Antibody Fv changes against the UPF0235 protein DSZ00_09175

The target, UPF0235 protein DSZ00_09175 from Gammaproteobacteria: MSQWYRRDGDDLILLLRIQPRAGRDGFGEILDGYRKLRIKAPPVDGKANDYLVRFLAKKLGVARSAVRIEQGQTGRNKRIRIRNLSRLPELD

The starting Fv: VH: QVQLVETGGGLVQPGGSLRLSCEASEITLRSYMMTWVRQAPGKGLEWVSLIFLDGDISLSDSLKGRFTVSRDNSKNTMNLEMNSLRAGDTAVYYCARGDERFNPALDVWGQGTTVTVSS VL: AIQLTQSPSSLSASVGDRVTITCQATHDINDDLNWYQQKPGKAPKLLIYDATNLHTGVPSRFSGSGFGTTFTFTISSLQPEDIATYFCHQYEPEEEIFGPGTKVEIK

Structure prediction before any mutation:
């Protein structure tokens, strides 16, 4: 059973393991409660986190301001809050 | 069958106001990204506004200050308030639903409602 | 901001011809490119999503390809009912982006 996301009131919490410098953006397998997310951005500075926020906002159909990295700003394992998202859209 | 129906179009003078409504059947609008798109006679598609799943709104820069978009979940409608209308706002106005997938293609469109701004 | 261009702006072809339309993005958008058909007097209709995937109920003569910045839409054998304008489309958070359209007519 996947536990990589849960509701927190009106919000959704995602647990993602980020793989930077990928050839293609996309969600991957779930391991230890984290869902892998490949992104093309390099693993340096705030640019990778900005790329991640933009990618998630696009994929989840939410405003960029609705996506907040709560934990793991500098690490691969991130806890991400999505404001006012009632359900997770279908992933490819 | 999923349907979107736009209403509220008509003839209006420059400087006037109009309120368009998009009513959905067979789906709950809150569960989808919803978009207004317009098309002037003989022209291409022009994005007007978007309501995100989180409820935030984005509006085309050229229309800020004149147009307002909202959603009424109790009536299952999306509305477009248009003020200070100009001849350049003459178009067919469509509402469209974003796909359930992460790349929100607009997979359901209404038939459109026509707004004509003329003196 | 990303811009989309389409070529050609219009074309005429005979029934049965292979028709190809190109969409160009100013930045890499992976496969996040959709195609719509708009018949005269009608609302647009989704044909292809994510560059290559045929939307439910769309005839198999329609196809798409591409990744990155260059995308191709193909009608393998043009039919009379395919007279329409075809638009490429990309969603970017905060805005929807449409190509200018390609008008397809029958000779």
């Amino acid at each position: 059973m996947s536990q990589w996301y849960r509701r927190d009131g009106d919000d959704l919490i995602l647990l993602l393991r980020i793989q930077p410098r990928a050839g293609r953006d996309g969600f991957g397998e779930i391991l230890d409660g984290y869902r892998k997310l490949r992104i093309k951005a390099p693993p340096v500075d705030g640019k990778a986190n900005d790329y991640l926020v933009r990618f998630l906002a696009k994929k989840l159909g939410v405003a960029r301001s609705a996506v907040r990295i709560e934990q793991g700003q500098t690490g691969r394992n991130k806890r991400i809050r999505i404001r006012n998202l009632s359900r997770l859209p279908e992933l490819d | 069958q999923v349907q979107l129906v736009e209403t509220g179009g008509g003839l209006v003078q420059p400087g006037g106001s109009l309120r368009l409504s998009c009513e959905a059947s067979e789906i709950t609008l809150r569960s989808y990204m919803m978009t207004w798109v317009r098309q002037a006679p003989g022209k291409g598609l022009e994005w007007v506004s978007l309501i995100f799943l989180d409820g935030d709104i984005s509006l085309s820069d050229s229309l800020k200050g004149r147009f307002t978009v909202s959603r009424d979940n109790s009536k299952n409608t999306m509305n477009l308030e248009m003020n200070s209308l100009r001849a350049g706002d003459t178009a067919v106005y469509y509402c469209a639903r974003g796909d359930e997938r992460f790349n929100p293609a607009l997979d359901v469109w209404g038939q459109g409602t026509t707004v004509t701004v003329s003196s | 901001a990303i811009q989309l261009t389409q070529s050609p702006s219009s074309l005429s072809a005979s029934v049965g011809d292979r028709v190809t339309i190109t969409c160009q993005a100013t930045h890499d958008i992976n496969d996040d490119l959709n195609w719509y058909q708009q018949k005269p007097g009608k609302a647009p209709k989704l044909l292809i999503y994510d560059a290559t995937n045929l939307h439910t109920g769309v005839p198999s003569r329609f196809s798409g390809s591409g990744f990155g910045t260059t995308f191709t839409f193909t009608i393998s054998s043009l039919q009379p009912e395919d007279i329409a304008t075809y638009f490429c489309h990309q969603y970017e958070p905060e805005e929807e982006i449409f190509g200018p359209g390609t008008k397809v007519e029958i000779k």

The site was largely basic. It included helical residues (Arg54, Lys58, Lys59, Arg64), a small uncharged patch (Leu60, Gly61, Val62, Ala63) and surrounding loops (Lys40, Arg83, Leu85, Pro89). Every structure and binding outcome here was computed, and none was measured.

Antibody residues are marked HC (heavy chain) or LC (light chain), and unmarked residues belong to the target. Numbering is sequential along each chain. Each design was built on, and compared with, the best one so far, called the parent.

1. HC S31R with HC F102V was predicted to impair binding severely. In the parent, HC Ser31 in CDR-H1 made a backbone hydrogen bond to Arg87, and HC Phe102 in CDR-H3 lay against Lys59, Leu60, Pro89, Glu90 and Leu91. The variant could not be placed reliably on the target. A positive charge near Arg87 or the loss of a broad aromatic surface could each have been responsible.

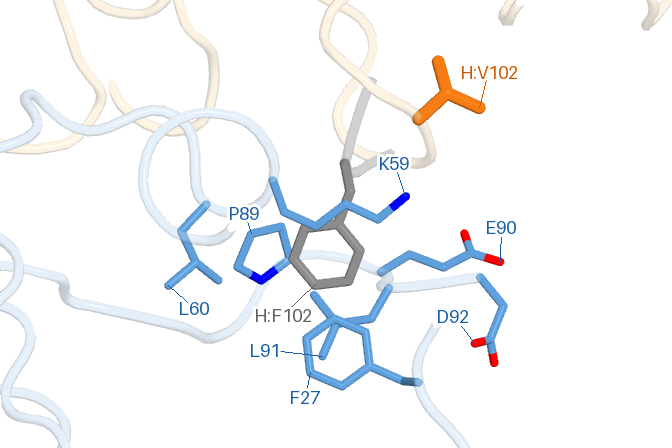
HC F102V near target Lys59, Leu60 and Pro89 to Asp92, with the old side chain gray, the new one orange and target residues blue. Each close-up shows one of several predicted models, with close polar atoms joined by dashes; only those that persist from model to model count as bonds in the text.

2. HC F52L and HC D54N, both in CDR-H2, made the Fv more likely to bind, by the model. HC Leu52 kept the phenylalanine's contacts with Val62 and Ala63, though not Gly61. HC Asp54 had formed a salt bridge with Arg83 and a hydrogen bond to the Ala63 backbone. The asparagine instead hydrogen-bonded to the Arg83 backbone and nestled against Val62, Asn84 and Leu85, while HC Leu53 reached Pro89. A neutral amide may have suited this partly hydrophobic spot better than a charge, though neither change was tried alone. This design became the parent.

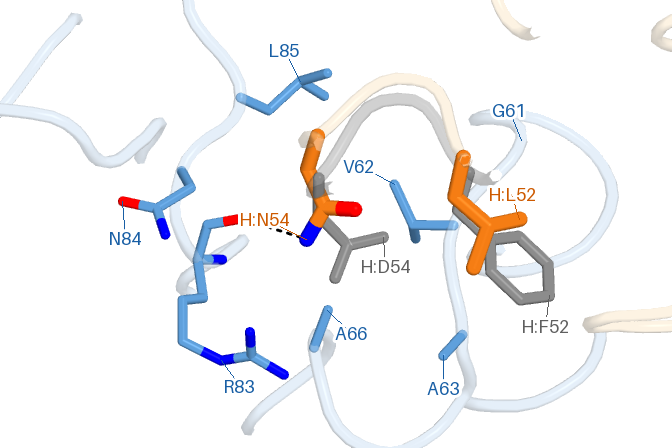
HC F52L and HC D54N beside target Gly61 to Ala63 and Arg83 to Leu85.

3. With HC D56N and LC Q90T, the Fv was much less likely to bind, by the model. HC Asp56 in CDR-H2 had paired with Arg83, whereas the asparagine only grazed Ala63. LC position 90 in CDR-L3 hardly reached Lys58 before or after, and LC Asp32 lost its salt bridge to Lys59. Removing the remaining acidic partner of Arg83 was the simplest explanation, but the LC change may also have disturbed its loop.

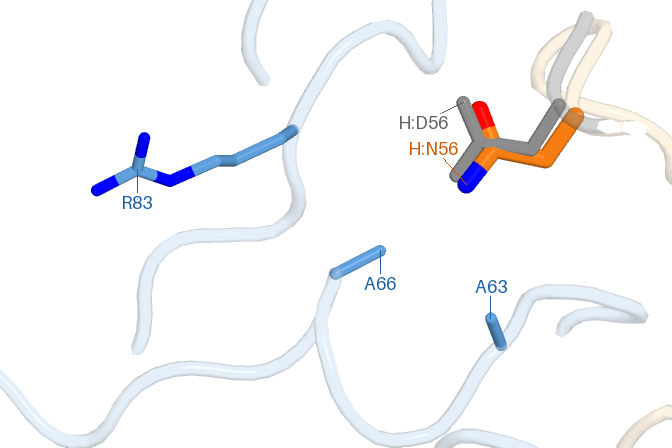
HC D56N with target Ala63, Ala66 and Arg83.

4. The CDR-L1 pair LC D28A and LC D32Y was predicted to be deleterious. LC Asp28 had formed a salt bridge with Lys40, and the alanine offered only a backbone hydrogen bond to Arg54. LC Tyr32 still rested on Lys58 but could not match the aspartate's charge pairing with Lys58 and Lys59. New CDR-H3 contacts with Lys58 apparently did not make up for the weaker charge complementarity.

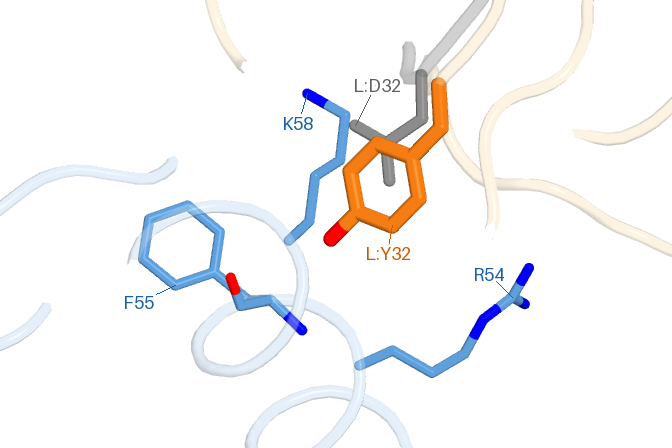
LC D32Y near target Arg54, Phe55 and Lys58, with the parent laid onto the new pose.

5. Predicted binding was sharply impaired by LC N30Q with LC Y91A. LC Asn30 in CDR-L1 had hydrogen-bonded to Asp25 and Lys40, while the longer glutamine lay against Tyr51 and hydrogen-bonded to Arg54. LC Tyr91 in CDR-L3 had covered Lys58 and bonded to the Val62 backbone, and alanine made no lasting contact. The pose shifted, and HC Leu53 came off Leu85 and Pro89. The ring may have helped to seat the Fv, although its effect was not isolated.

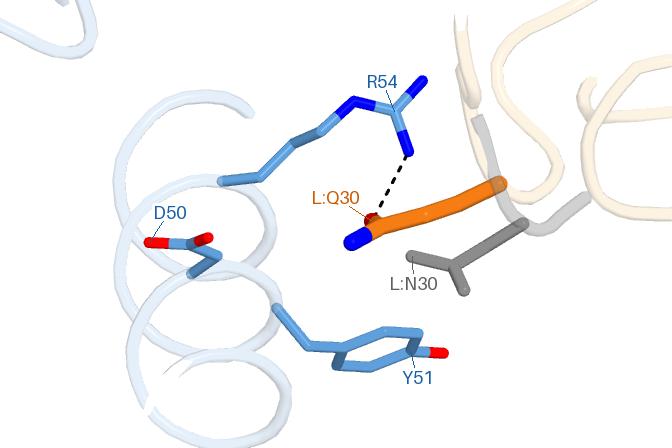
LC N30Q near target Asp50, Tyr51 and Arg54, with the parent laid onto the new pose.

6. HC S31D plus HC D56V was predicted to be strongly deleterious. The parent used the HC Ser31 backbone to bond to Arg87 and HC Asp56 to pair with Arg83, but the variant gave no dependable complex to inspect. An acid near Arg87 looked reasonable on charge alone. Valine, however, could not pair with Arg83, so the result echoed design 3 without settling which change mattered.

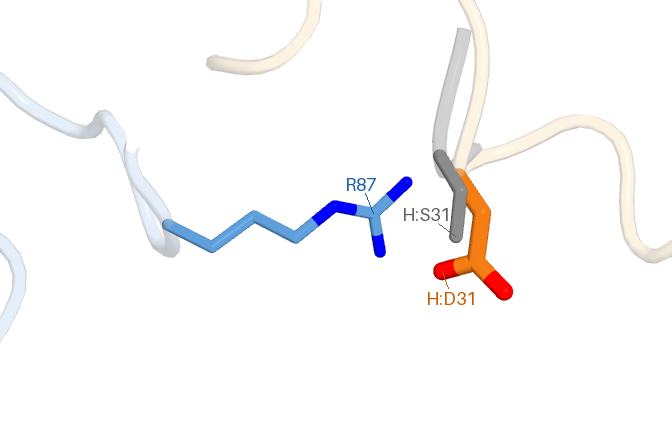
HC S31D and target Arg87, with the variant laid onto the parent's pose.

7. LC D28Y and LC P93E left the Fv far less likely to bind, by the model. LC Asp28 had paired with Lys40, and LC Pro93 in CDR-L3 had sat against Ala57, Lys58 and Arg64, with a backbone hydrogen bond to the last. No convincing pose emerged, so contacts could not explain the result. Tyrosine may have been too bulky, or another glutamate between LC Glu92 and LC Glu94 may have unsettled the loop.

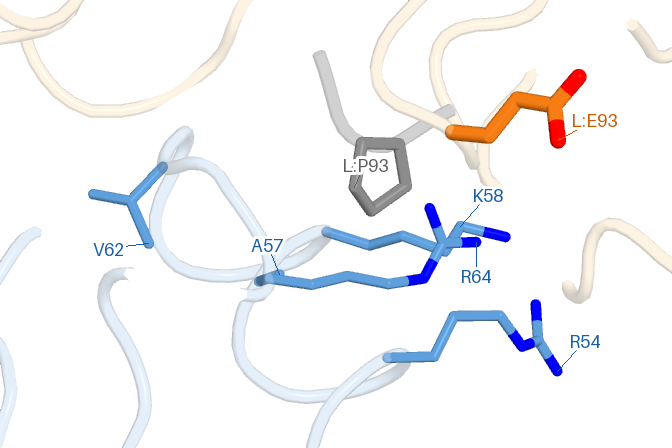
LC P93E near target Arg54, Ala57, Lys58 and Arg64, with the variant laid onto the parent's pose.

8. HC E100P and HC P104F, both in CDR-H3, were predicted to improve binding. HC Pro100 kept the glutamate's contact with Pro89 but gave up its salt bridge to Arg87 and its backbone hydrogen bond with Glu90. HC Pro104 had only brushed Lys58 and Gly61, whereas the phenylalanine packed against Leu60 and Gly61. HC Leu52 also reached Gly61. Since glycine has no side chain, it leaves room for a ring to approach, and this nonpolar cover plausibly outweighed the lost polar contacts. Both changes were carried into the new parent.

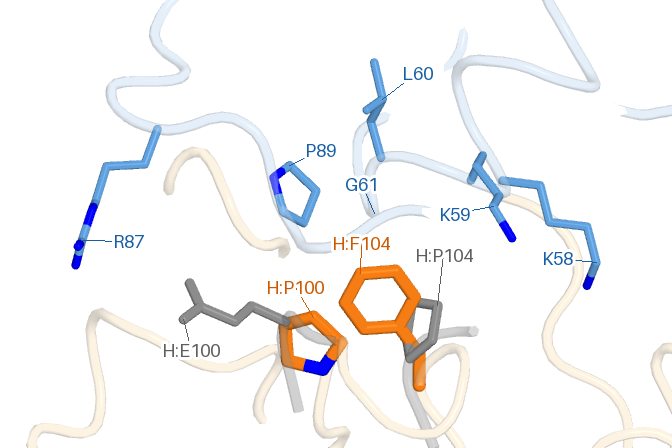
HC E100P and HC P104F with target Lys58 to Gly61, Arg87 and Pro89.

9. Shortening two side chains, HC N54S and LC E94D, was predicted to impair binding greatly. HC Ser54 still touched Val62 and Asn84 but lost Leu85 and the hydrogen bond to the Arg83 backbone. LC Glu94 in CDR-L3 had contacted Ala63 and bonded to the Arg64 backbone, while aspartate scarcely reached Arg64. Each change preserved polarity or charge, which suggested that reach mattered at one or both positions.

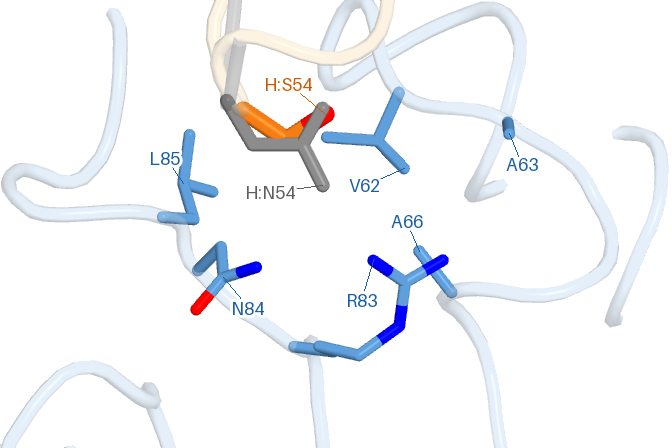
HC N54S among target Val62, Ala63, Ala66 and Arg83 to Leu85.

10. HC D99N with LC N30D was predicted to be neutral. HC position 99 in CDR-H3 had no consistent target contact in either form. LC Asp30 replaced the asparagine's hydrogen bonds with a salt bridge to Lys40, but also put a negative charge near Asp25. Attraction and repulsion may have cancelled, and the parent was retained.

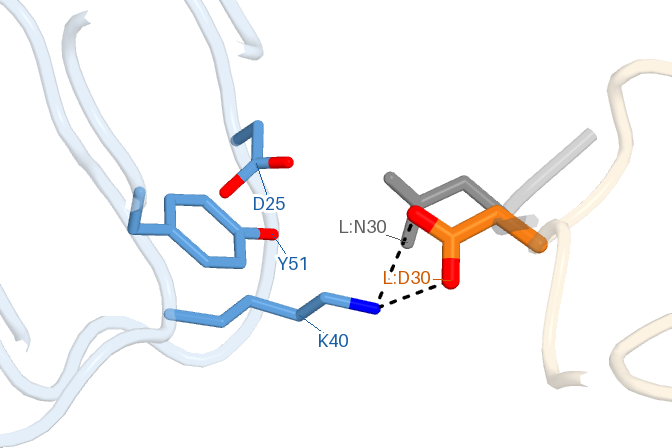
LC N30D with target Asp25, Lys40 and Tyr51.

11. Combining LC N30D with LC P93R left the Fv about as likely to bind, by the model. LC Asp30 again paired with Lys40 close to Asp25. LC Arg93 lost the proline's packing on Ala57, Lys58 and Arg64 and brought like charge near Arg64. The salt bridges of LC Asp28 and LC Glu92 also disappeared. HC Ser31 gained a hydrogen bond to Arg87 and HC Arg101 touched Glu90, but the contacts did not really explain such tolerance. The parent stayed.

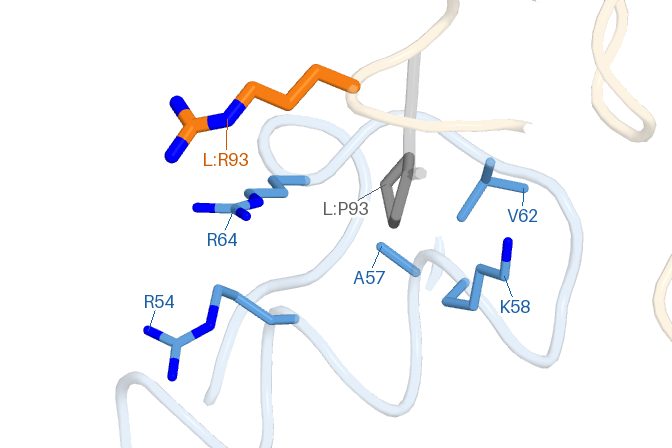
LC P93R near target Arg54, Ala57, Lys58, Val62 and Arg64.

12. HC F104V together with LC N30F was predicted to be deleterious. HC Val104 touched Lys58 instead of covering Leu60 and Gly61. LC Phe30 lay against Tyr51 and Arg54, abandoning the hydrogen bonds to Asp25 and Lys40, and LC Asp28 lost Lys40 too. This fitted a preference for a large ring at HC 104, a short polar residue at LC 30, or both.

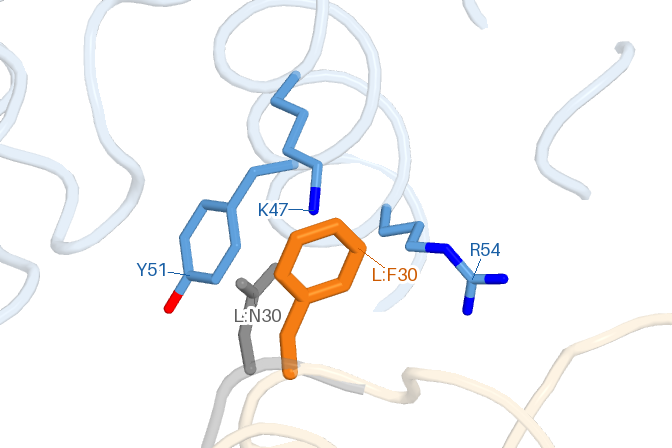
LC N30F near target Lys47, Tyr51 and Arg54, with the parent laid onto the new pose.

13. The model rated the Fv less likely to bind with LC E92K and LC P93L. LC Glu92 in CDR-L3 had formed salt bridges with Arg54 and Arg64, and lysine found no stable partner. LC Leu93 kept Ala57 and Lys58 but lost Arg64. Design 11 had shed the same salt bridges without a clear cost, so reversing the charge beside these arginines was a likelier cause than losing the bridges alone.

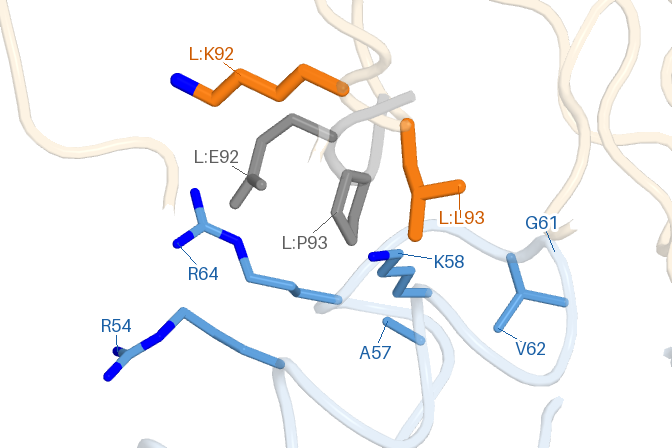
LC E92K and LC P93L near target Arg54, Ala57, Lys58 and Arg64.

14. A large drop in predicted binding followed HC N54L with HC D56W. HC Leu54 touched only Asn84 and could not make the amide's hydrogen bond to the Arg83 backbone. HC Trp56 traded the Arg83 salt bridge for packing on Ala63. Between them and HC Leu52, HC Leu53 lost its packing and backbone hydrogen bond with Gly61. These greasy side chains seemed to displace CDR-H2 while removing its polar links to Arg83.

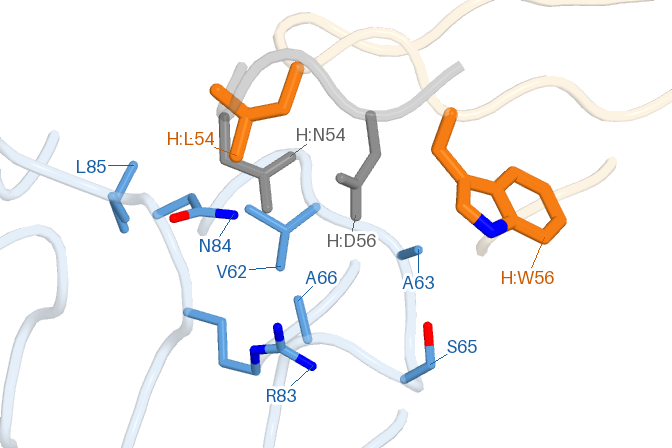
HC N54L and HC D56W near target Val62, Ala63, Ser65, Ala66 and Arg83 to Leu85.

15. LC D28M with LC P93H was predicted to be neutral. LC Met28 made no steady contact in place of the Lys40 salt bridge, and LC Asn30 lost its hydrogen bonds. LC His93 left Ala57 and Lys58, but lay against Arg54 and Arg64 and hydrogen-bonded to the latter. Either the histidine compensated or the Lys40 contacts contributed little, and the parent was kept.

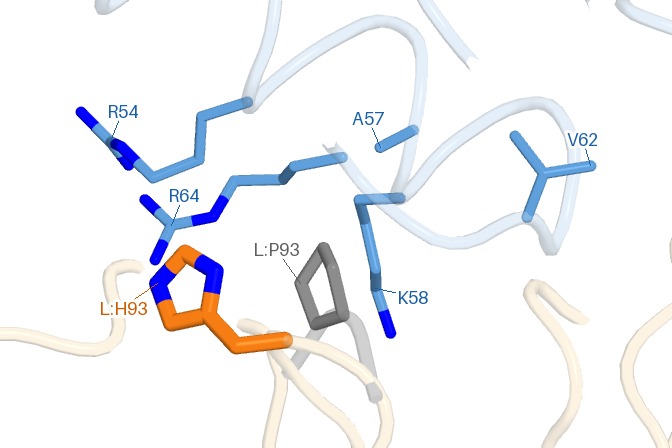
LC P93H with target Arg54, Ala57, Lys58, Val62 and Arg64.

The best overall was design 8, carrying HC F52L, D54N, E100P and P104F. Its interface was modelled with confidence, and it was predicted to bind far better than the starting Fv.

Its sequence: VH: QVQLVETGGGLVQPGGSLRLSCEASEITLRSYMMTWVRQAPGKGLEWVSLILLNGDISLSDSLKGRFTVSRDNSKNTMNLEMNSLRAGDTAVYYCARGDPRFNFALDVWGQGTTVTVSS VL: AIQLTQSPSSLSASVGDRVTITCQATHDINDDLNWYQQKPGKAPKLLIYDATNLHTGVPSRFSGSGFGTTFTFTISSLQPEDIATYFCHQYEPEEEIFGPGTKVEIK

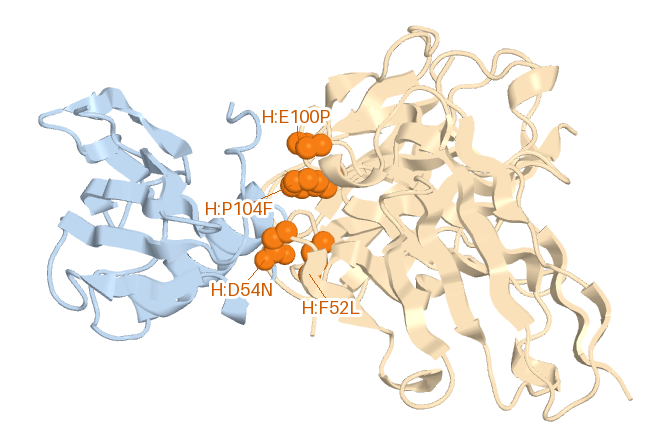
The final complex, with the target pale blue, the Fv pale orange and side chains that differ from the start as orange spheres.

Although every change was tried in a pair, the predictions favored a recognizable pattern. The patch from Leu60 to Ala63 was best covered by hydrophobic side chains, namely HC Leu52, Leu53 and Phe104, with HC Pro100 against Pro89. Arg83 was best met by an amide at HC 54 for its backbone and an acid at HC 56 for its side chain. Along the basic helical face, the favored arrangement had LC Asp32 and Tyr91 at Lys58, LC Glu92 near Arg54 and Arg64, and the full length of LC Glu94 reaching the Arg64 backbone.

The edges were more forgiving: LC Met28, Asp30, Arg93 and His93 all appeared in designs predicted to be neutral. The predictions argued against removing the acid at HC 56, shortening HC 54 or making it hydrophobic, shrinking the aromatics at HC 102, HC 104 or LC 91, and placing a positive charge at LC 92.